Side-chain substitutions in a minibinder against RimM

A tryptophan in a helix near the target's C-terminus is the most distinctive residue of this site, which also takes in nearby strands and loops. The target is the ribosome maturation factor RimM from Leptospira, possibly just one domain of it, and the binder is a 94-residue minibinder. All structures and binding changes here are computed by a model, not measured.

Target sequence: MSTDPSIIKVGDFGATHGIKGLIRIHTEGETLATLKTPIICLVELVGGEKKQVKILEIKKHSSFYLAKLEGYETPEGVVIFRQAGIFLKKFELPKPAPGEVYVLDLIGLEATYRLGEKGLGYFVKEVIDNAAHPILRFVAREEIEPKEVLVPFLNKYVGDWDLQKKQIEVVSWEDWFAV

Starting binder: MELVRNLPNSLSGVELKIKLLKDEDGKQYFRVKDEDGNEVKVPLSEAEIIQEFSDNYAFVSFKAEINGLKFKVYVLLKRVGDDWKAIAYSQYLQ

Co-folded model of the target and the binder:
């Protein structure tokens, strides 16, 4: 849907909550716990209509968040937002803590032995989620073997990254090819 | 919108040595050793398969108890011929 890399989907509205127009937000991770409010977001309604909506408050509630929207104080008024996508400008996202990175920022990083040096020709294509830790799937851009290399996103195997240079350090890269 | 953190492969302060070895019958097993030389063996067949990727990689887990401590161990396997090679692991005290 959105092709603008500066506009990031942060979640979806869910069911209405209560009688005063609160609405649920479903999202991956804990990013919304630290989002500063009030904030203007872009909302894409079911059917494709886009609206700017000001979120006055976001509070964690069990496994989802509750949002209060400016101008929508009844369930009947807020129901149009059910299942709607919620988008923010990337610079409005909370800044990652040291050692943290957004999954979206990992996509496309090139593996390297050391930041600032020549890349290895493998690029993060996917960040695979699971119960333990993310796994980075690197894919070769050129016709070289192996075509893909999986590396757990753990500091034993992955060093620092540089989002401006679009590089990520992989520890002992050649060991990933060893038989 | 997900944040991820580049964490250590162990948070327990105890570092295990983990190898995937082959017995005399050709069956693979994990040899798990602690710093004091205590060891346990866990057959590969007993590991829980968490994910499989493109026939060349598998992500598995198993439990190990060493010196009274219980761990959950996760291992990334790479296919080599008819066998698997353990190429990365993490461990978590239970």
């Amino acid at each position: 849907m959105s092709t603008d890399p500066s506009i990031i989907k942060v979640g979806d509205f869910g069911a209405t909550h209560g009688i005063k127009g609160l609405i649920r937000i479903h999202t991956e991770g804990e990013t919304l716990a630290t989002l500063k409010t009030p904030i203007i977001c872009l909302v894409e309604l079911v059917g494709g209509e886009k609206k700017q909506v000001k979120i006055l408050e976001i509070k964690k509630h069990s496994s989802f968040y509750l949002a209060k929207l400016e101008g929508y104080e009844t369930p009947e008024g807020v129901v149009i937002f059910r299942q709607a996508g919620i988008f923010l400008k990337k610079f409005e996202l909370p800044k990652p803590a040291p050692g943290e990175v957004y999954v979206l920022d990992l996509i496309g990083l090139e593996a390297t032995y050391r930041l600032g040096e020549k890349g290895l020709g493998y690029f993060v294509k996917e960040v695979i989620d699971n119960a333990a830790h993310p796994i980075l799937r690197f894919v070769a851009r050129e016709e070289i073997e192996p075509k893909e290399v999986l590396v757990p996103f753990l500091n034993k195997y992955v060093g620092d990254w540089d989002l401006q240079k679009k590089q990520i350090e992989v520890v002992s890269w050649e060991d990933w090819f060893a038989v | 919108m997900e944040l991820v953190r580049n964490l250590p492969n162990s948070l327990s302060g105890v570092e295990l040595k983990i190898k995937l070895l082959k017995d005399e019958d050709g069956k693979q097993y994990f040899r798990v050793k602690d710093e004091d030389g205590n060891e346990v063996k866990v057959p590969l067949s007993e590991a829980e398969i968490i994910q499989e990727f493109s026939d060349n990689y598998a992500f598995v887990s198993f439990k190990a108890e060493i010196n009274g401590l219980k761990f959950k161990v996760y291992v990334l396997l790479k296919r080599v011929g008819d066998d698997w090679k353990a190429i990365a692991y993490s461990q978590y005290l239970q």

That tryptophan is W176. The binder's strands 5 to 8 face it and the target stretches from I128 to I135 and E148 to Y157, while the binder's N-terminal segment runs along target G99 to V103. Each step alters the best design so far, and substitutions are carried forward only when the prediction improves.

We begin with Y74I in binder strand 7, where the tyrosine rests against target A132. Computed binding goes down sharply. Isoleucine still touches A132, but binder F59 no longer does, and binder Q51 and S54 lose hydrogen bonds to target D129 and E148. The flat ring may support the surrounding interface in a way that a shorter, branched side chain cannot.

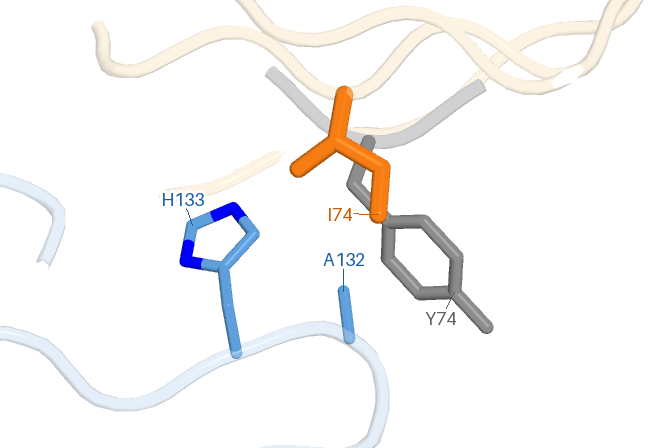
Y74I near target A132 and H133, with the old side chain in gray, the new one in orange and target residues in blue. Dashes in these pictures mark polar contacts in a single prediction; only those that persist from model to model count as bonds in the text.

Along the same strand, L76Y replaces a leucine lying against target L150 and P152. This is predicted to be damaging. Tyrosine keeps P152, reaches I135 and hydrogen bonds to H133, but it leaves L150, and the bonds from binder Q51 and S54 disappear again. The ring is probably too bulky for this nonpolar spot.

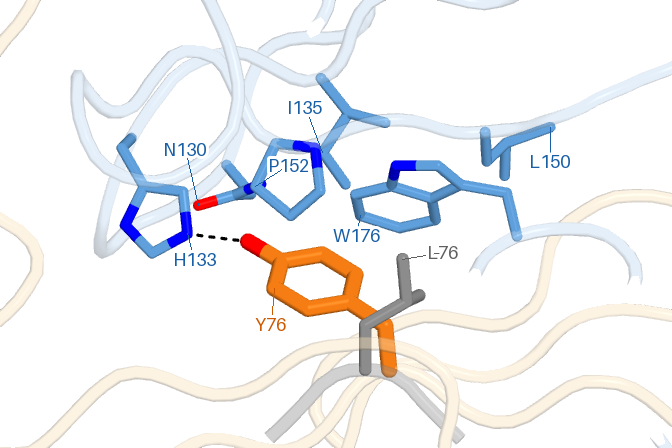
L76Y with target N130, H133, I135, L150, P152 and W176.

Next comes F59H+A88L. Binder F59, in strand 6, covers target N130, A132, H133 and I135, while A88, in strand 8, sits against P152, Y157 and W176. Computed binding goes down. Histidine retains only I135, and leucine loses W176. A smaller, more polar ring and crowding at position 88 are both plausible causes, and this step cannot separate them.

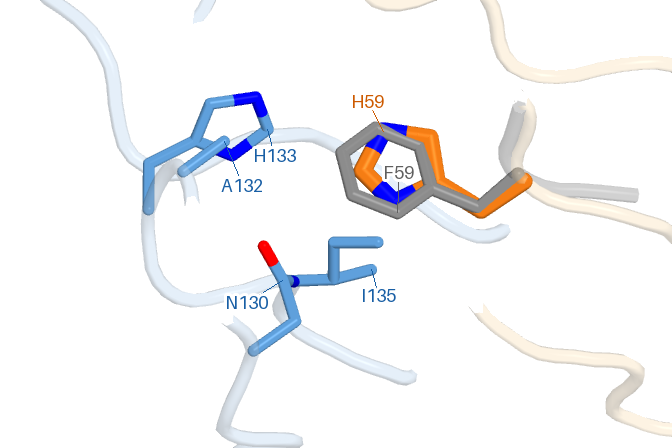
F59H with target N130, A132, H133 and I135.

N6L changes the binder loop after strand 1. The asparagine lies among target F153, L154, N155 and W161, and hydrogen bonds to the backbone of L154, N155, V158 and G159. Computed binding goes up, and N6L joins the best design so far. Leucine gives up those side-chain bonds but keeps the same neighbors and a backbone bond to G99, and adds nonpolar contact with V158. The pocket is largely hydrophobic, so filling it with hydrocarbon seems worth more than satisfying its backbone groups.

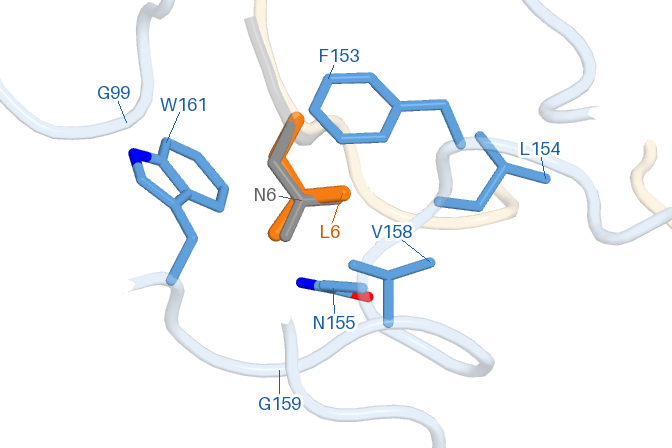
N6L with target G99, F153, L154, N155, V158, G159 and W161.

In R5K+L6V, the substitutions fall on binder R5, which forms a salt bridge from strand 1 to target E100, and on the new leucine in its pocket. The pair is predicted to be damaging. Lysine touches E100 without forming the bridge, and valine falls short of V158. Both side chains are shorter than before, and either loss of reach could be responsible.

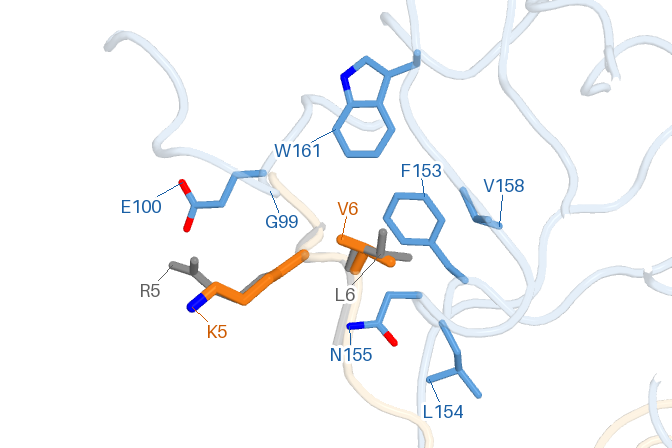
R5K and L6V with target E100, F153, V158, W161 and their neighbors.

E2L removes a glutamate near the binder's N-terminus that touches target E28 and V103 and lies close to the like charges of E28 and D129. Computed binding stays about level, so E2 remains. Leucine contacts target V10 and Y102 and keeps the backbone bond to V103, while binder M1 moves from I8 and T31 toward V127 and D129. The terminus appears to trade one set of contacts for another.

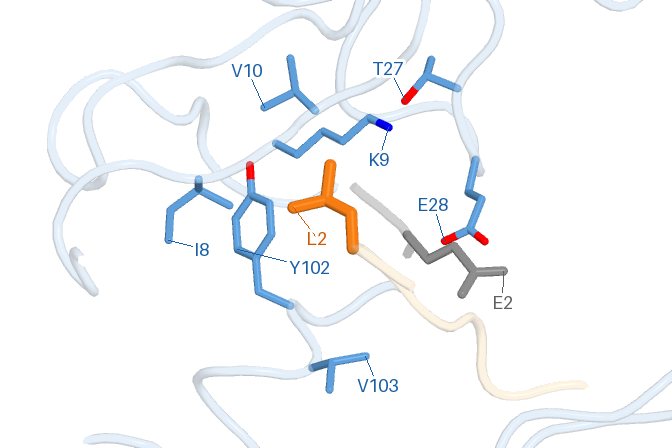
E2L with target V10, E28, Y102, V103 and nearby residues.

A88V enlarges the binder alanine that now contacts target P152 and Y157. With this substitution alone, computed binding goes down. Valine touches the same residues, but binder L76 shifts from P152 to W176, and binder K78 loses its hydrogen bond to the W176 backbone. The space probably suits a methyl group, with anything larger displacing its neighbors, which would also fit the earlier pair containing A88L.

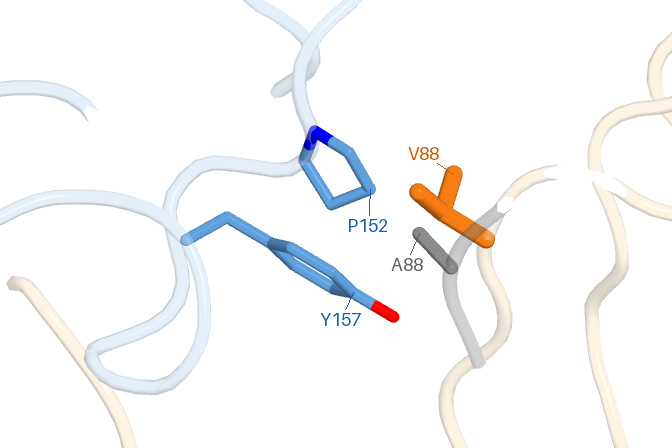
A88V with target P152 and Y157.

L6I puts an isomer in place of the binder leucine nestled among target F153, L154, N155, V158 and W161. It is predicted to be tolerated, without a gain, and leucine stays. Isoleucine reaches all these residues and also touches G99, although binder K78 loses its bond to W176. Size and hydrophobicity seem to matter more in this pocket than the position of the branch.

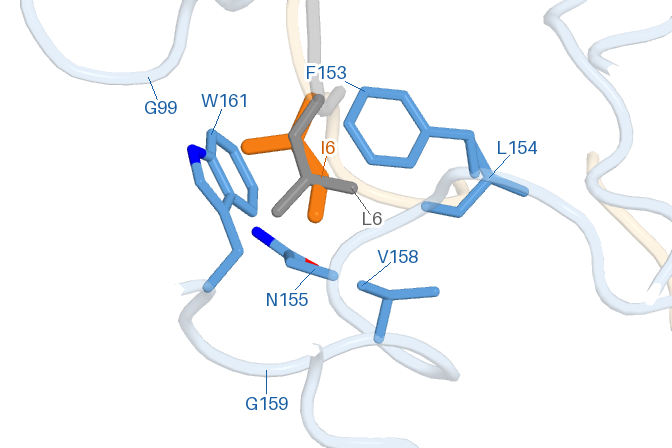
L6I with target G99, F153, L154, V158, W161 and their neighbors.

L6V+A88V alters both the pocket leucine, which reaches target V158, and the alanine beside P152 and Y157. The combination is predicted to be damaging. V6 again misses V158. V88 adds contact with W176, but binder L76 and K78 are disturbed as before. Since A88V is unfavorable on its own, we cannot tell what L6V contributes.

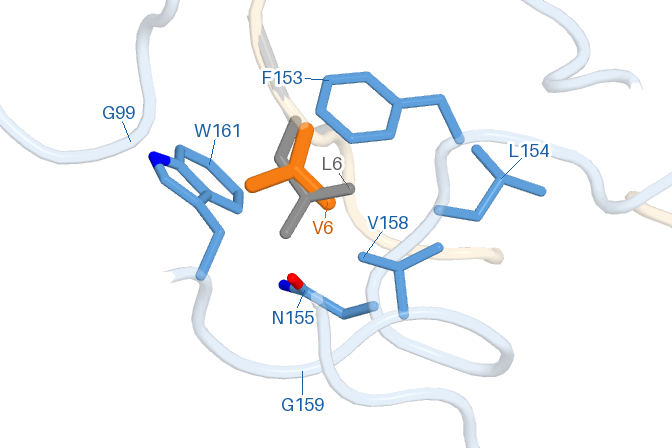
L6V with target F153, L154, V158, W161 and their neighbors.

Now consider V4P in binder strand 1. The valine pairs its backbone with target V101 and sets its side chain against V103, P134 and F153. The substitution is predicted to be severely damaging. The binder shifts on the target, and proline loses those side-chain contacts and makes a backbone bond to V103 in place of V101. Proline has no amide hydrogen and restricts the backbone, so it probably disrupts the strand pairing.

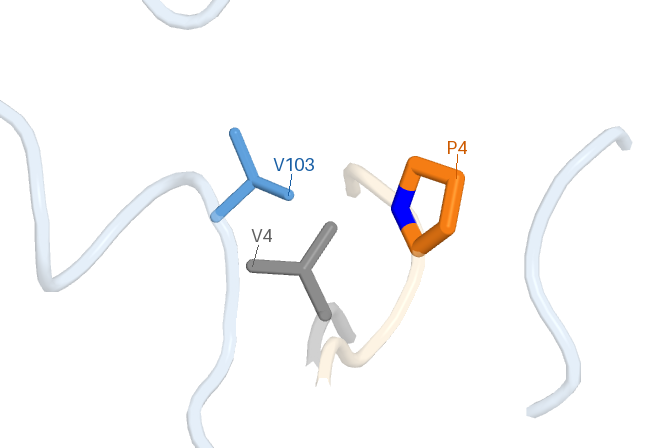
V4P near target V103, with the old binder laid onto the new pose.

P8H replaces a binder loop proline that only grazes target L154 and N155. Computed binding goes down. Histidine lies against N155 and hydrogen bonds to it, so the contacts do not explain the result. Proline's rigidity may help to shape the loop that carries L6.

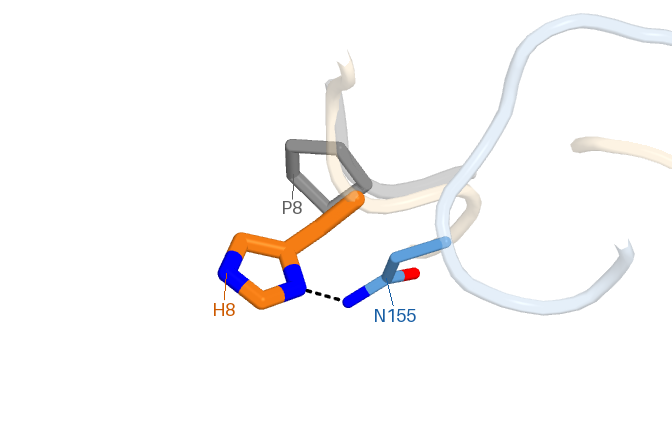
P8H with target N155.

L3K+F53L changes separate parts of the binder. L3, in strand 1, touches target P96, E100, V101 and Y102, and F53, in strand 5, covers I128, I135 and L150. Together the substitutions are predicted to be advantageous, and both are carried forward. Lysine leaves P96 but keeps the other contacts and forms a salt bridge with E100. L53 keeps I128 and L150, loses I135 and gains a hydrogen bond from its backbone to R137. Binder M1 and E2 also rearrange. Charge pairing and a better fit of strand 5 may each help, but neither substitution is tested alone.

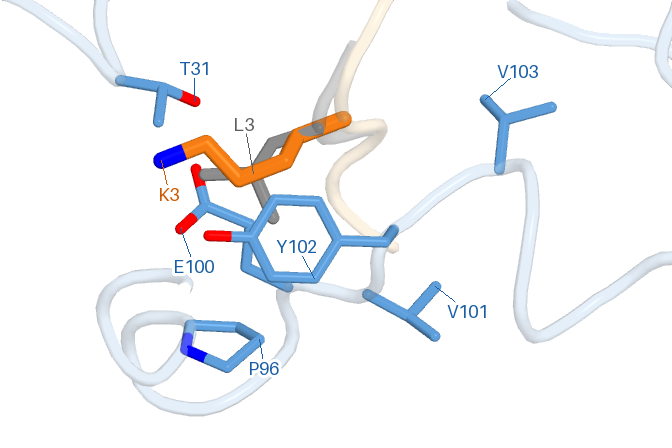
L3K with target T31, P96, E100, V101, Y102 and V103.

In strand 8, Y89I replaces a binder tyrosine that hydrogen bonds to target K156 and, through its backbone, to Y157. Computed binding barely moves, and the tyrosine stays. Isoleucine preserves only the backbone bond, while binder N9 gains hydrogen bonds to K156 and Y157, which may compensate.

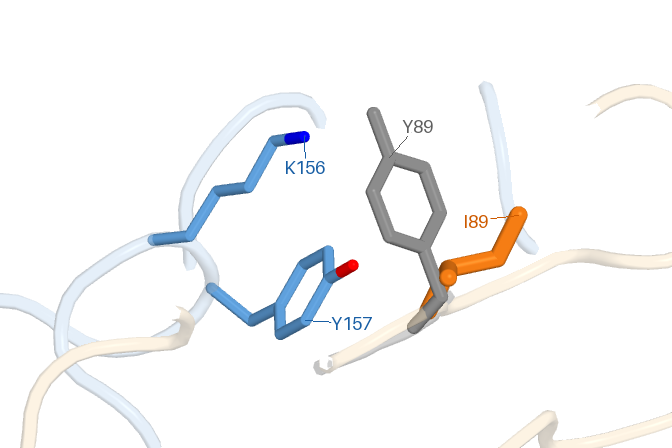
Y89I with target K156 and Y157.

K3I+S54K substitutes the binder lysine bridging to target E100 and the strand 5 serine that hydrogen bonds to E148. Computed binding goes down. Isoleucine still touches E100 and Y102 but cannot form a salt bridge, and K54 loses the E148 bond and sits near the positive charge of target R137. Both changes look electrostatically unfavorable, though their shares are unknown.

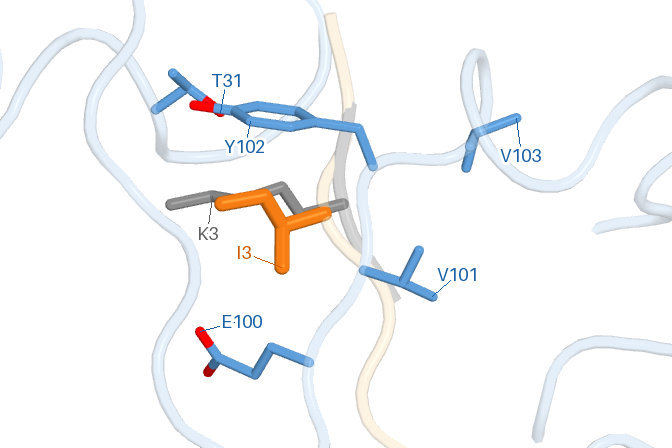
K3I with target T31, E100, V101, Y102 and V103.

E2D+Y74F makes conservative changes. Binder E2 now touches target G29, T31 and Y102 and hydrogen bonds to T31, while Y74 rests on A132. The pair is predicted to be tolerated, with no gain, and is not kept. Aspartate holds on to T31, adds a bond to the E30 backbone and leaves Y102. Phenylalanine still meets A132. Set beside Y74I, this suggests that the ring matters at position 74 and the hydroxyl much less.

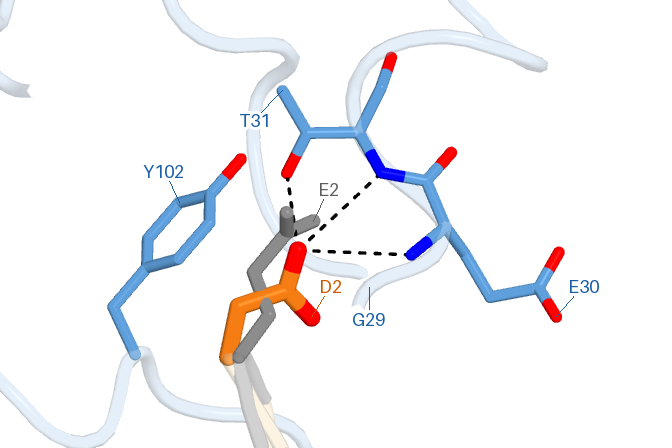
E2D with target G29, E30, T31 and Y102.

K85S shortens a lysine in binder strand 8 that touches target V179 and hydrogen bonds to the A178 backbone. Computed binding is essentially unchanged, and the lysine is retained. Serine loses the bond and hardly reaches V179, so these contacts with the target's C-terminal tail probably contribute little.

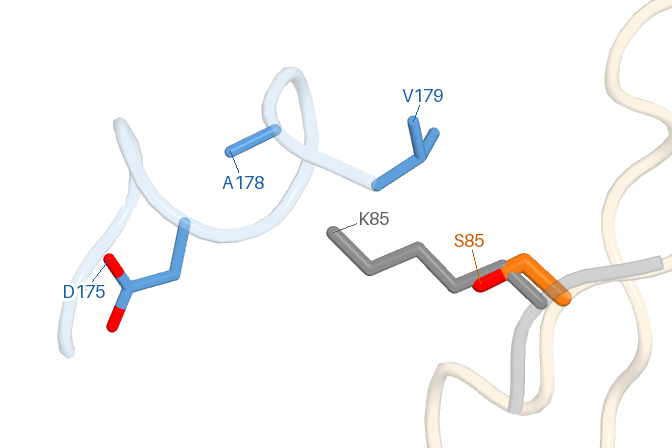
K85S with target D175, A178 and V179.

The best design overall carries L3K+N6L+F53L. Its computed binding is far above that of the starting binder, and its interface is predicted with confidence.

Final binder: MEKVRLLPNSLSGVELKIKLLKDEDGKQYFRVKDEDGNEVKVPLSEAEIIQELSDNYAFVSFKAEINGLKFKVYVLLKRVGDDWKAIAYSQYLQ

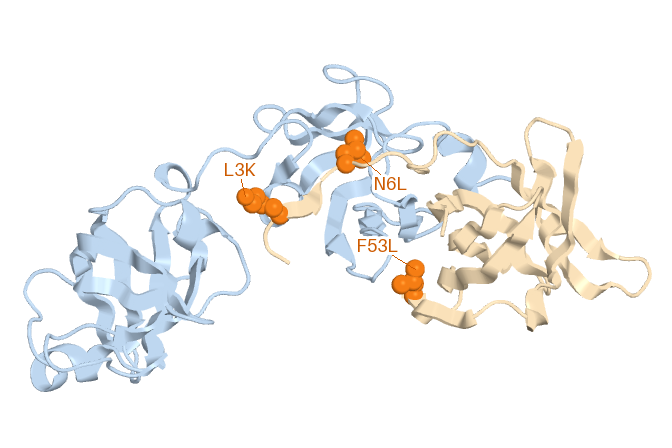
The whole final complex, with the target in pale blue, the binder in pale orange and the side chains that differ from the start as orange spheres.

The predictions favor an N-terminal binder strand that pairs with target G99 to V103, with valine rather than proline at position 4 and leucine or isoleucine at position 6 to fill the pocket lined by F153, V158 and W161. They also favor K3 and R5 beside target E100, and L53 and S54 facing I128, L150 and E148, although these positions are only tested in paired substitutions. Proline is preferred to histidine at position 8.

Across the binder's sheet, the predictions favor aromatic rings at positions 74 and, less certainly, 59 over the target's A132 loop, leucine at 76 against L150 and P152, and a small alanine at 88 beside P152, Y157 and W176. Positions 2, 85 and 89 accept the alternatives tried. The changes to avoid are added bulk at 76 or 88, loss of the ring at 74, disruption of the strand pairing and, probably, a positive charge next to target R137.